The target is acyl carrier protein from Mesangiospermae.

Target sequence: MASLFTTSVTHLPSRLTSTQFTMAEPETLKIVQTTIAKQLSIDDDETTVAPATKFVDLGADSLDTVEILMALEEQFGVSIGESGAENISTVQDAADQIQKVKAADA

Starting antibody Fv: VH: QVQLVQSGAEVKKPGSSVKVSCKASGGTFSRFATHWVRQAPGQGLEWMGGILLLLGTEDYNQRFKGRVTITADESTSTAYMELSSLRSEDTAVYYCARSGGIGRGSDLVAYWGQGTLVTVSS VL: DIVMTQTPLSLSVTPGQPASISCRSSQSFVYGNRESKFHWYLQKPGQSPQLLIYFVSNRYSGVPDRFSGSGSGTDFTLKISRVEAEDVGVYYCMQQRLNILTFGQGTKLEIK

Folding the sequences together gives this model.
Amino acid sequence: MASLFTTSVTHLPSRLTSTQFTMAEPETLKIVQTTIAKQLSIDDDETTVAPATKFVDLGADSLDTVEILMALEEQFGVSIGESGAENISTVQDAADQIQKVKAADA
Amino acid sequence: QVQLVQSGAEVKKPGSSVKVSCKASGGTFSRFATHWVRQAPGQGLEWMGGILLLLGTEDYNQRFKGRVTITADESTSTAYMELSSLRSEDTAVYYCARSGGIGRGSDLVAYWGQGTLVTVSS
Amino acid sequence: DIVMTQTPLSLSVTPGQPASISCRSSQSFVYGNRESKFHWYLQKPGQSPQLLIYFVSNRYSGVPDRFSGSGSGTDFTLKISRVEAEDVGVYYCMQQRLNILTFGQGTKLEIK
Repeated sequence: MASLFTTSVTHLPSRLTSTQFTMAEPETLKIVQTTIAKQLSIDDDETTVAPATKFVDLGADSLDTVEILMALEEQFGVSIGESGAENISTVQDAADQIQKVKAADA
Repeated sequence: QVQLVQSGAEVKKPGSSVKVSCKASGGTFSRFATHWVRQAPGQGLEWMGGILLLLGTEDYNQRFKGRVTITADESTSTAYMELSSLRSEDTAVYYCARSGGIGRGSDLVAYWGQGTLVTVSS
Repeated sequence: DIVMTQTPLSLSVTPGQPASISCRSSQSFVYGNRESKFHWYLQKPGQSPQLLIYFVSNRYSGVPDRFSGSGSGTDFTLKISRVEAEDVGVYYCMQQRLNILTFGQGTKLEIK
């Protein structure tokens, strides 16, 4: 039952971007935004924790960002490798990496 | 627990460079920040910079910008600090220190190496 | 640049008496509801620094309960309720702002 969900998700990012990454589903992005807001004790997660917002602009240092990634790994049951983590600077980046790793584990 | 073992004392001439190593045992090396802090004789603690391999970040005290290079090698769990264009004022004990947060917040600089005395003299 | 100013710079205390060390930051960094990344370290003679108090008021593992921290904004205090001989050393406050660490100039504690 649960494993049937995964392989038919084909909503990919625009081909006009130079990125080759899978863009996160809206549901994944929302969960990521909520998790980041909780980790950083931010009350208004959608206006402050926007997809394009950089972690540094939320007052997160490098270790705060590592804790956020660990919380996301726990939330989604995945592991973000070092190469994946190095490219993460915005909320959207984190969501996209989570989506990519979820698809690989499916 | 985490242990940090630094390379031995060095005597250097003005104008040269020194590279101090800091080998970590225990814990996950790439997920914690390694900081370098120095202490000149009779003086306080001065942060020089830090590195976190997981995110590929490096931060430097502006006073040392251009003279300090911090690197790390995950395969050996070793961080390095190189200070170039040495002056007599750079005579100090150089410490590595590593974060190891538990619970609230991630940047608890809790583990310190034994220190490395670098003496710069003619 | 953030400046951390400790007072006093030197303290001489009779064993069993209290001690208090103040640290003032020229600038605080607090985002949202998060606690200040403000910490205290002790460097005993001939030793590396050791973490004493983290996030203003939390005692690190193995630190006796006679040590307490308090403060907010730019003003922070370390108190020792009854000083013992093993408390001798230099106490440093430290503030983290993003990835930058700033130490106070230190307070030397001696026994009378």

All structures and binding outcomes here are computational predictions, and none has been measured.

Design 1 applies VH p.Leu54Asn to the starting Fv, the initial template (each chain is numbered sequentially). The leucine rests against target Val66, Glu82 and Ala85. As a result of the substitution, much predicted affinity is lost. No reliable pose emerges, probably because a polar amide is a poor match for this largely nonpolar patch.

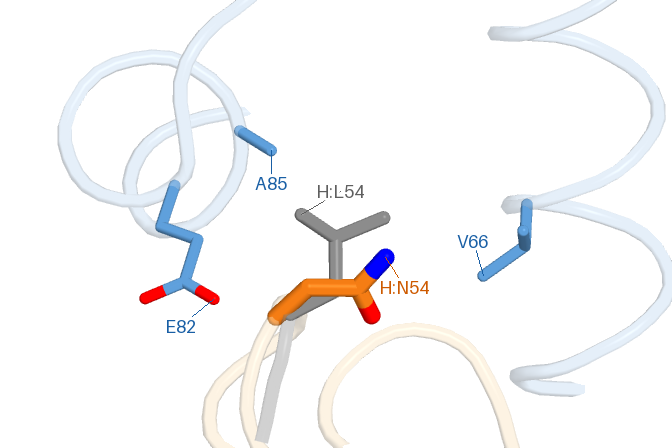
VH p.Leu54Asn overlaid on the template's pose, with the old side chain gray, the new one orange and target Val66, Glu82 and Ala85 blue. These views use one predicted model apiece and draw its polar contacts as dashes; the discussion ignores those that don't recur across predictions.

Design 2 carries VH p.Arg31Tyr/p.Leu52Tyr. The arginine forms a salt bridge with target Glu73, and the leucine contacts target Ser62, Leu63 and Val66. The prediction is strongly unfavorable, and the complex cannot be modelled with confidence. Either the lost charge pair or crowding by a ring could be responsible.

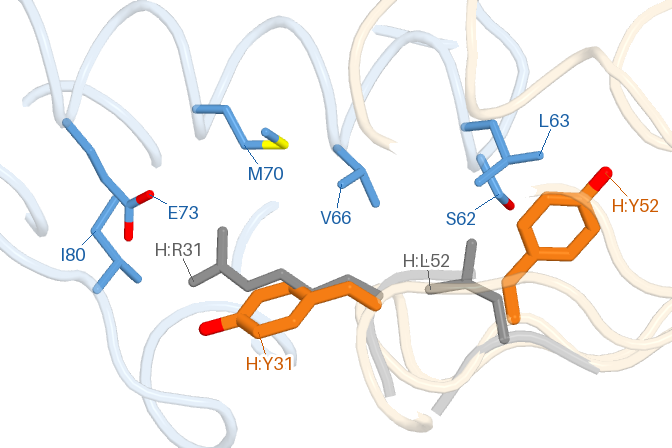
VH p.Arg31Tyr/p.Leu52Tyr overlaid on the template's pose, near target Ser62, Leu63, Val66 and Glu73.

Design 3 is VH p.Ser99Met/VL p.Asn99Leu. The serine grazes target Leu63, while the asparagine hydrogen-bonds to the backbone and side chain of target Ser62. In terms of predicted binding, this is a long step backward, with no dependable pose. A leucine side chain cannot form those bonds, though the methionine may also contribute.

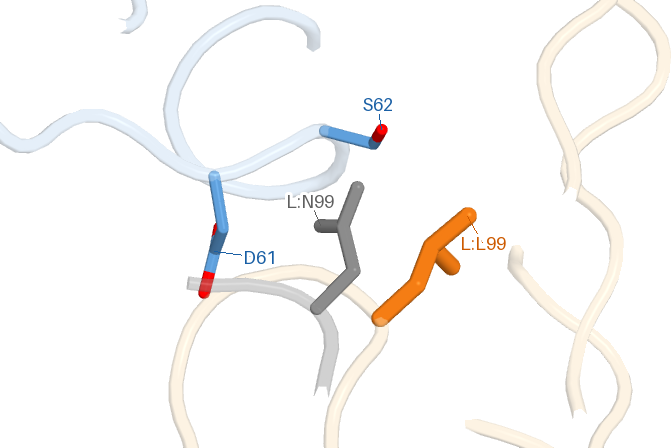
VL p.Asn99Leu overlaid on the template's pose, beside target Asp61 and Ser62.

Design 4, VH p.Gly101Arg/VL p.Asn99Asp, replaces the same asparagine and a glycine with no consistent target contact. This variant is expected to associate more readily than the template, and takes its place. VH Arg101 forms a salt bridge with target Glu67, and VL Asp99 keeps the bonds to target Ser62 despite the like charge of target Asp61 nearby. The new bridge is a plausible cause, but neither substitution is tested alone.

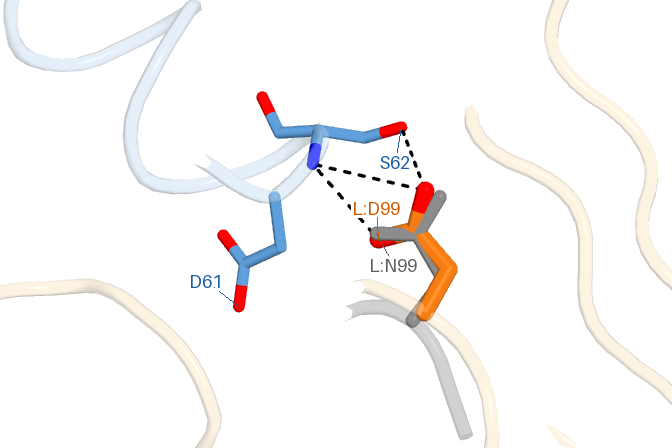
VL p.Asn99Asp beside target Asp61 and Ser62.

Design 5, VL p.Asp99Tyr, changes the aspartate that lies against target Asp61 and bonds to target Ser62. The model marks it as probably a far worse binder and finds no convincing pose. The site appears to suit a short hydrogen-bonding side chain better than a bulky ring.

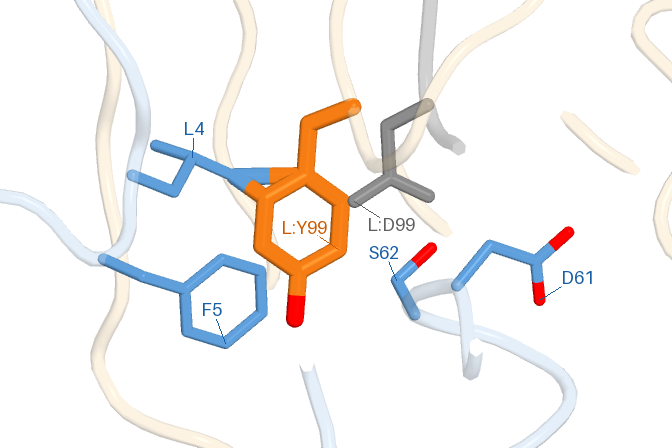
VL p.Asp99Tyr with target Leu4, Phe5, Asp61 and Ser62.

Design 6, VH p.Gly100Arg, replaces a glycine that only brushes target Leu63. Predicted affinity is gained, and this becomes the template. The arginine itself makes no lasting target contact. Elsewhere, VH Asp107 meets the like-charged target Glu67, VH Leu55 leaves target Ala85, and VL Gln96 loses a hydrogen bond to target Asp61. These contacts do not explain the gain.

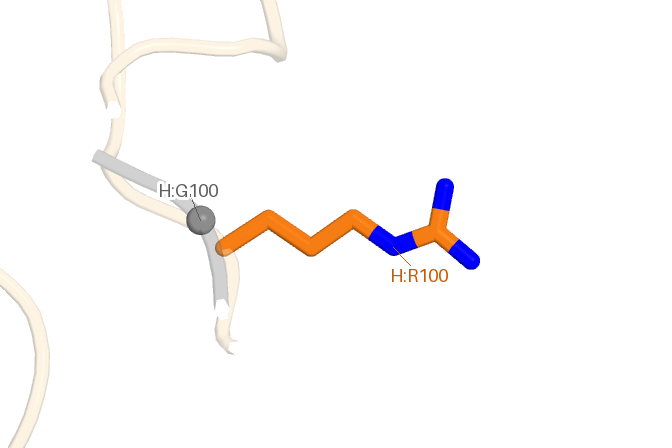
VH p.Gly100Arg, with no target residue close enough to draw.

Design 7 is VH p.Arg31Tyr/VL p.Asn33Val. The arginine pairs with target Glu73 and here also bonds to the backbone of target Ile80; the asparagine skims target Ser41 and Asp43. The computed effect is highly unfavorable, and the pose is uncertain. Both designs containing VH Tyr31 fare badly, suggesting that the arginine matters, although each includes a second substitution.

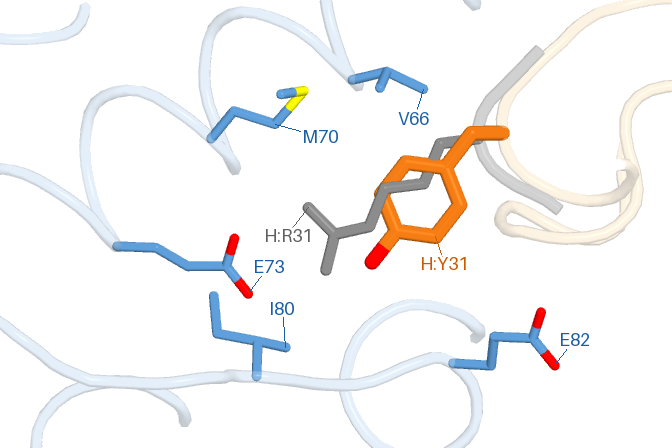
VH p.Arg31Tyr with target Val66, Met70, Glu73 and Ile80.

Design 8 is VH p.Thr57Gln/VL p.Lys37Ser. The threonine hydrogen-bonds to target Ser62, and the lysine forms salt bridges with target Asp61 and Asp64. In modelled binding, it falls far behind the template, without a trustworthy pose. Serine cannot balance the two carboxylates, a likely cost that cannot be separated from the glutamine's effect.

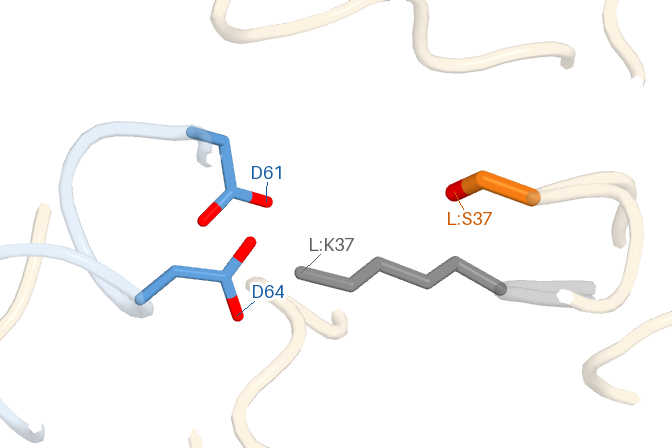
VL p.Lys37Ser with target Asp61 and Asp64.

Design 9, VH p.Thr57Leu/VL p.Tyr31Trp, changes that threonine and a tyrosine that lies along target Asp57, Leu58 and Gly59, bonding to the Asp57 backbone. The variant is predicted to associate much less readily. VH Leu57 touches target Ser62 without a hydrogen bond, VL Trp31 shifts its backbone bond to target Leu58, and VL Gln96 regains its bond to target Asp61. The missing threonine hydroxyl or the larger ring may account for the decline.

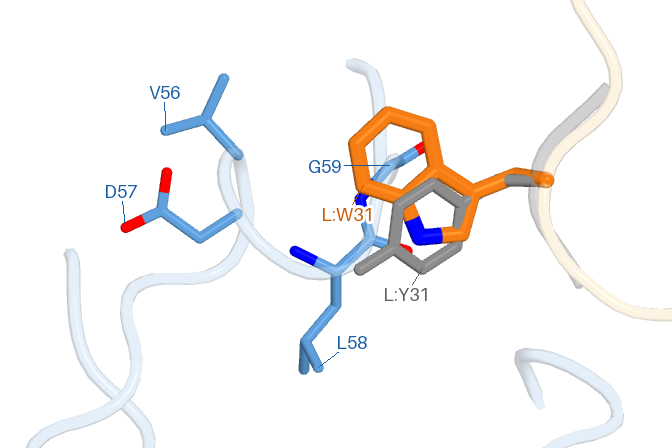
VL p.Tyr31Trp with target Val56, Asp57, Leu58 and Gly59.

Design 10 is VH p.Leu52Phe/p.Arg104Gly. The leucine sits against target Ser62, Leu63 and Val66, whereas the arginine has no regular target partner. By prediction, this is probably a much poorer binder, and no pose is well supported. A ring at VH position 52 may again be too large, or the glycine may loosen CDR-H3 while removing positive charge.

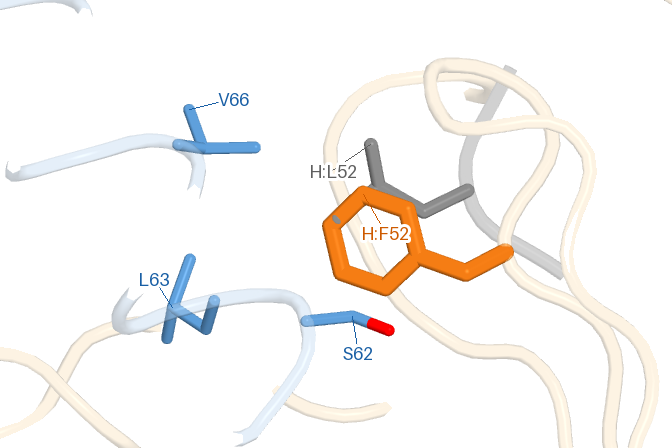
VH p.Leu52Phe with target Ser62, Leu63 and Val66.

Design 11 is VL p.Leu98Tyr/p.Asp99Tyr. The leucine contacts target Gly59 and Asp61, and the aspartate bonds to target Ser62. With these substitutions, predicted affinity drops sharply and the Fv cannot be placed reliably. VL Tyr99 does comparable harm alone, so little can be inferred about VL Tyr98.

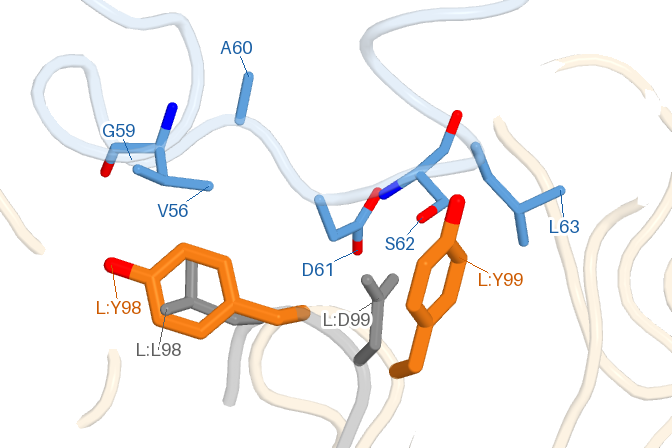
VL p.Leu98Tyr/p.Asp99Tyr overlaid on the template's pose, near target Gly59, Asp61 and Ser62.

Design 12, VH p.Ala33Ile, enlarges a side chain that touches target Leu63. The modelled result is very unfavorable. The isoleucine keeps that contact, while VH Leu55 regains target Ala85 and VH Asp107 no longer rests on target Glu67. The contacts offer no clear explanation, though a branched residue may fit poorly where a methyl group suffices.

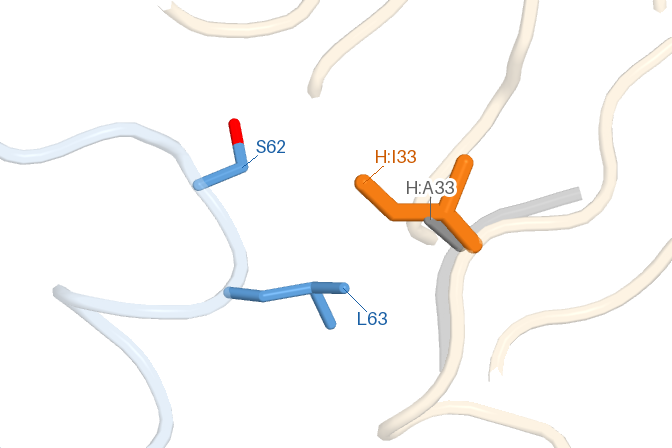
VH p.Ala33Ile with target Ser62 and Leu63.

Design 13 is VL p.Tyr31Phe/p.Arg34Gly. The tyrosine bonds to the target backbone at Asp57, and the arginine does so at Leu40, Leu58 and Gly59. For predicted binding, this is a major setback, leaving no credible pose. Neither new residue has a side chain able to make these bonds, which probably releases this part of the interface.

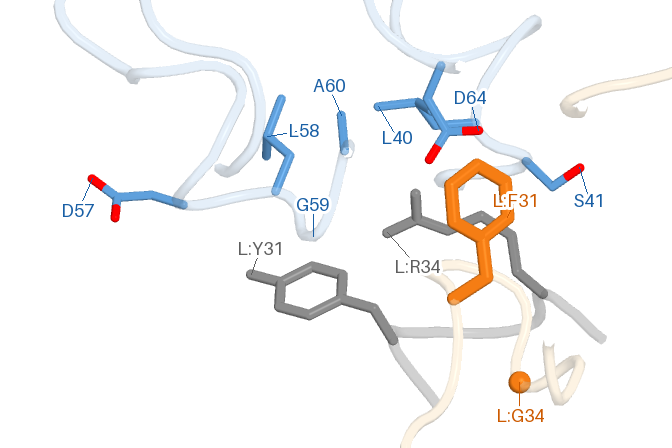
VL p.Tyr31Phe/p.Arg34Gly with target Leu40, Asp57, Leu58 and Gly59.

Design 14, VH p.Arg101Asp/VL p.Tyr31Phe, changes the same tyrosine and the arginine that pairs with target Glu67 and touches target Met70. The variant is expected to associate far less readily. VH Asp101 now faces the like charge of target Glu67, and VL Phe31 keeps target Leu58 and Gly59 but loses Asp57. VH Asp107 also ends up near target Asp61 and Asp64, and VH Arg31 loses its bond to target Ile80. Repulsion is a likely cause, possibly compounded by the missing hydroxyl.

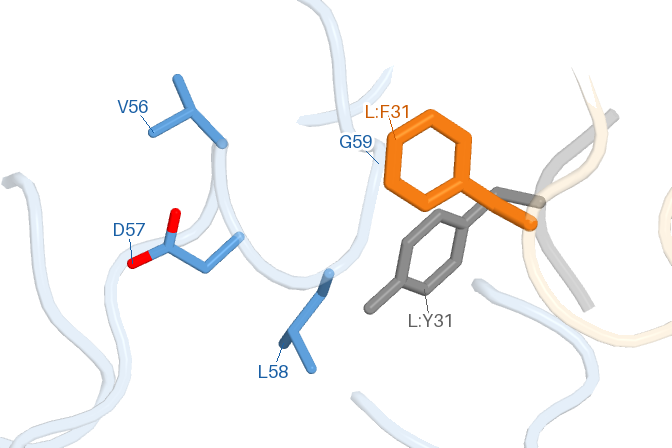
VL p.Tyr31Phe with target Val56, Asp57, Leu58 and Gly59.

Design 15 is VH p.Leu52Val/p.Leu54Phe. The first leucine touches target Ser62, Leu63 and Val66, and the second touches target Val66, Glu82 and Ala85. The model marks it as probably a better binder, and it becomes the template. VH Val52 retains only target Ser62, while VH Phe54 keeps its predecessor's contacts and adds target Leu69 and Ile80. VH Ser99 loses touch with target Leu63, and VL Arg34 loses its bond to target Gly59. Broader hydrophobic contact plausibly outweighs these losses, perhaps with the valine making room, but the two substitutions are not separated.

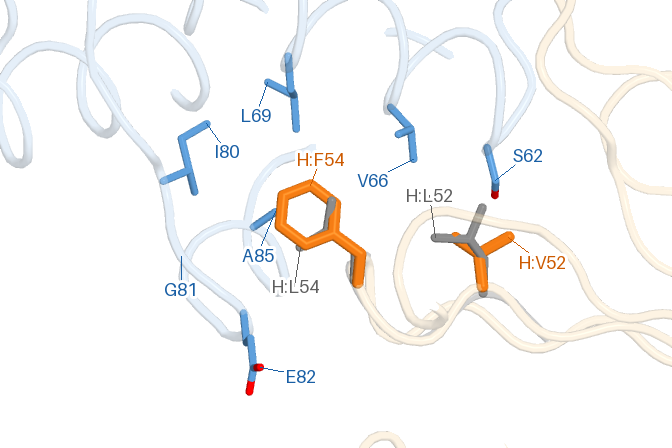
VH p.Leu52Val/p.Leu54Phe with target Ser62, Val66, Leu69, Ile80, Glu82 and Ala85.

Design 15 is the best overall and is predicted to bind far better than the starting Fv. It carries VH p.Leu52Val/p.Leu54Phe/p.Gly100Arg/p.Gly101Arg and VL p.Asn99Asp.

Final sequence: VH: QVQLVQSGAEVKKPGSSVKVSCKASGGTFSRFATHWVRQAPGQGLEWMGGIVLFLGTEDYNQRFKGRVTITADESTSTAYMELSSLRSEDTAVYYCARSRRIGRGSDLVAYWGQGTLVTVSS VL: DIVMTQTPLSLSVTPGQPASISCRSSQSFVYGNRESKFHWYLQKPGQSPQLLIYFVSNRYSGVPDRFSGSGSGTDFTLKISRVEAEDVGVYYCMQQRLDILTFGQGTKLEIK

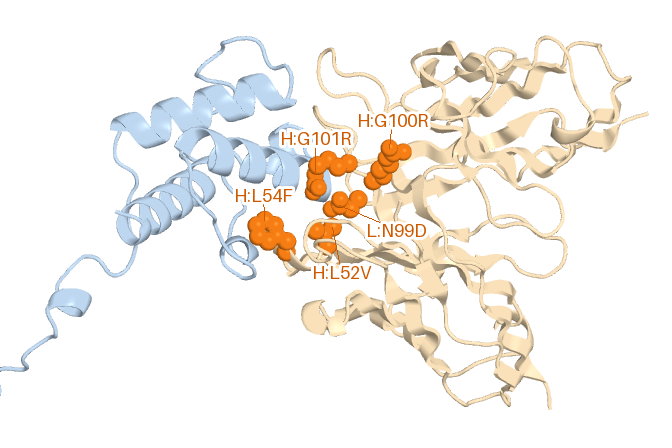
The whole final complex, with the target pale blue, the binder pale orange and side chains that differ from the start as orange spheres.

The predictions favor hydrophobic contact with the target's helices, supported by positive charges facing its acids. VH Phe54 covers the patch around target Val66, Leu69 and Ile80, accompanied by VH Leu55, a compact VH Val52 and a small VH Ala33 against target Leu63. VH Arg31 pairs with target Glu73, VH Arg101 with target Glu67, and VL Lys37 with target Asp61 and Asp64. VH Arg100 is also favored, for reasons that remain unclear. Target Ser62 is best met by short polar residues, VH Thr57 and VL Asp99 or Asn99, while VL Tyr31, Arg34 and Leu98 cover the stretch around target Gly59.

The clearest things to avoid, each tested alone, are VH Asn54, VH Ile33 and VL Tyr99. With less certainty, because the evidence comes from paired substitutions, the predictions also disfavor rings at VH position 52, removal or reversal of the positive charges that contact the target, and loss of the hydrogen-bond partners of target Ser62.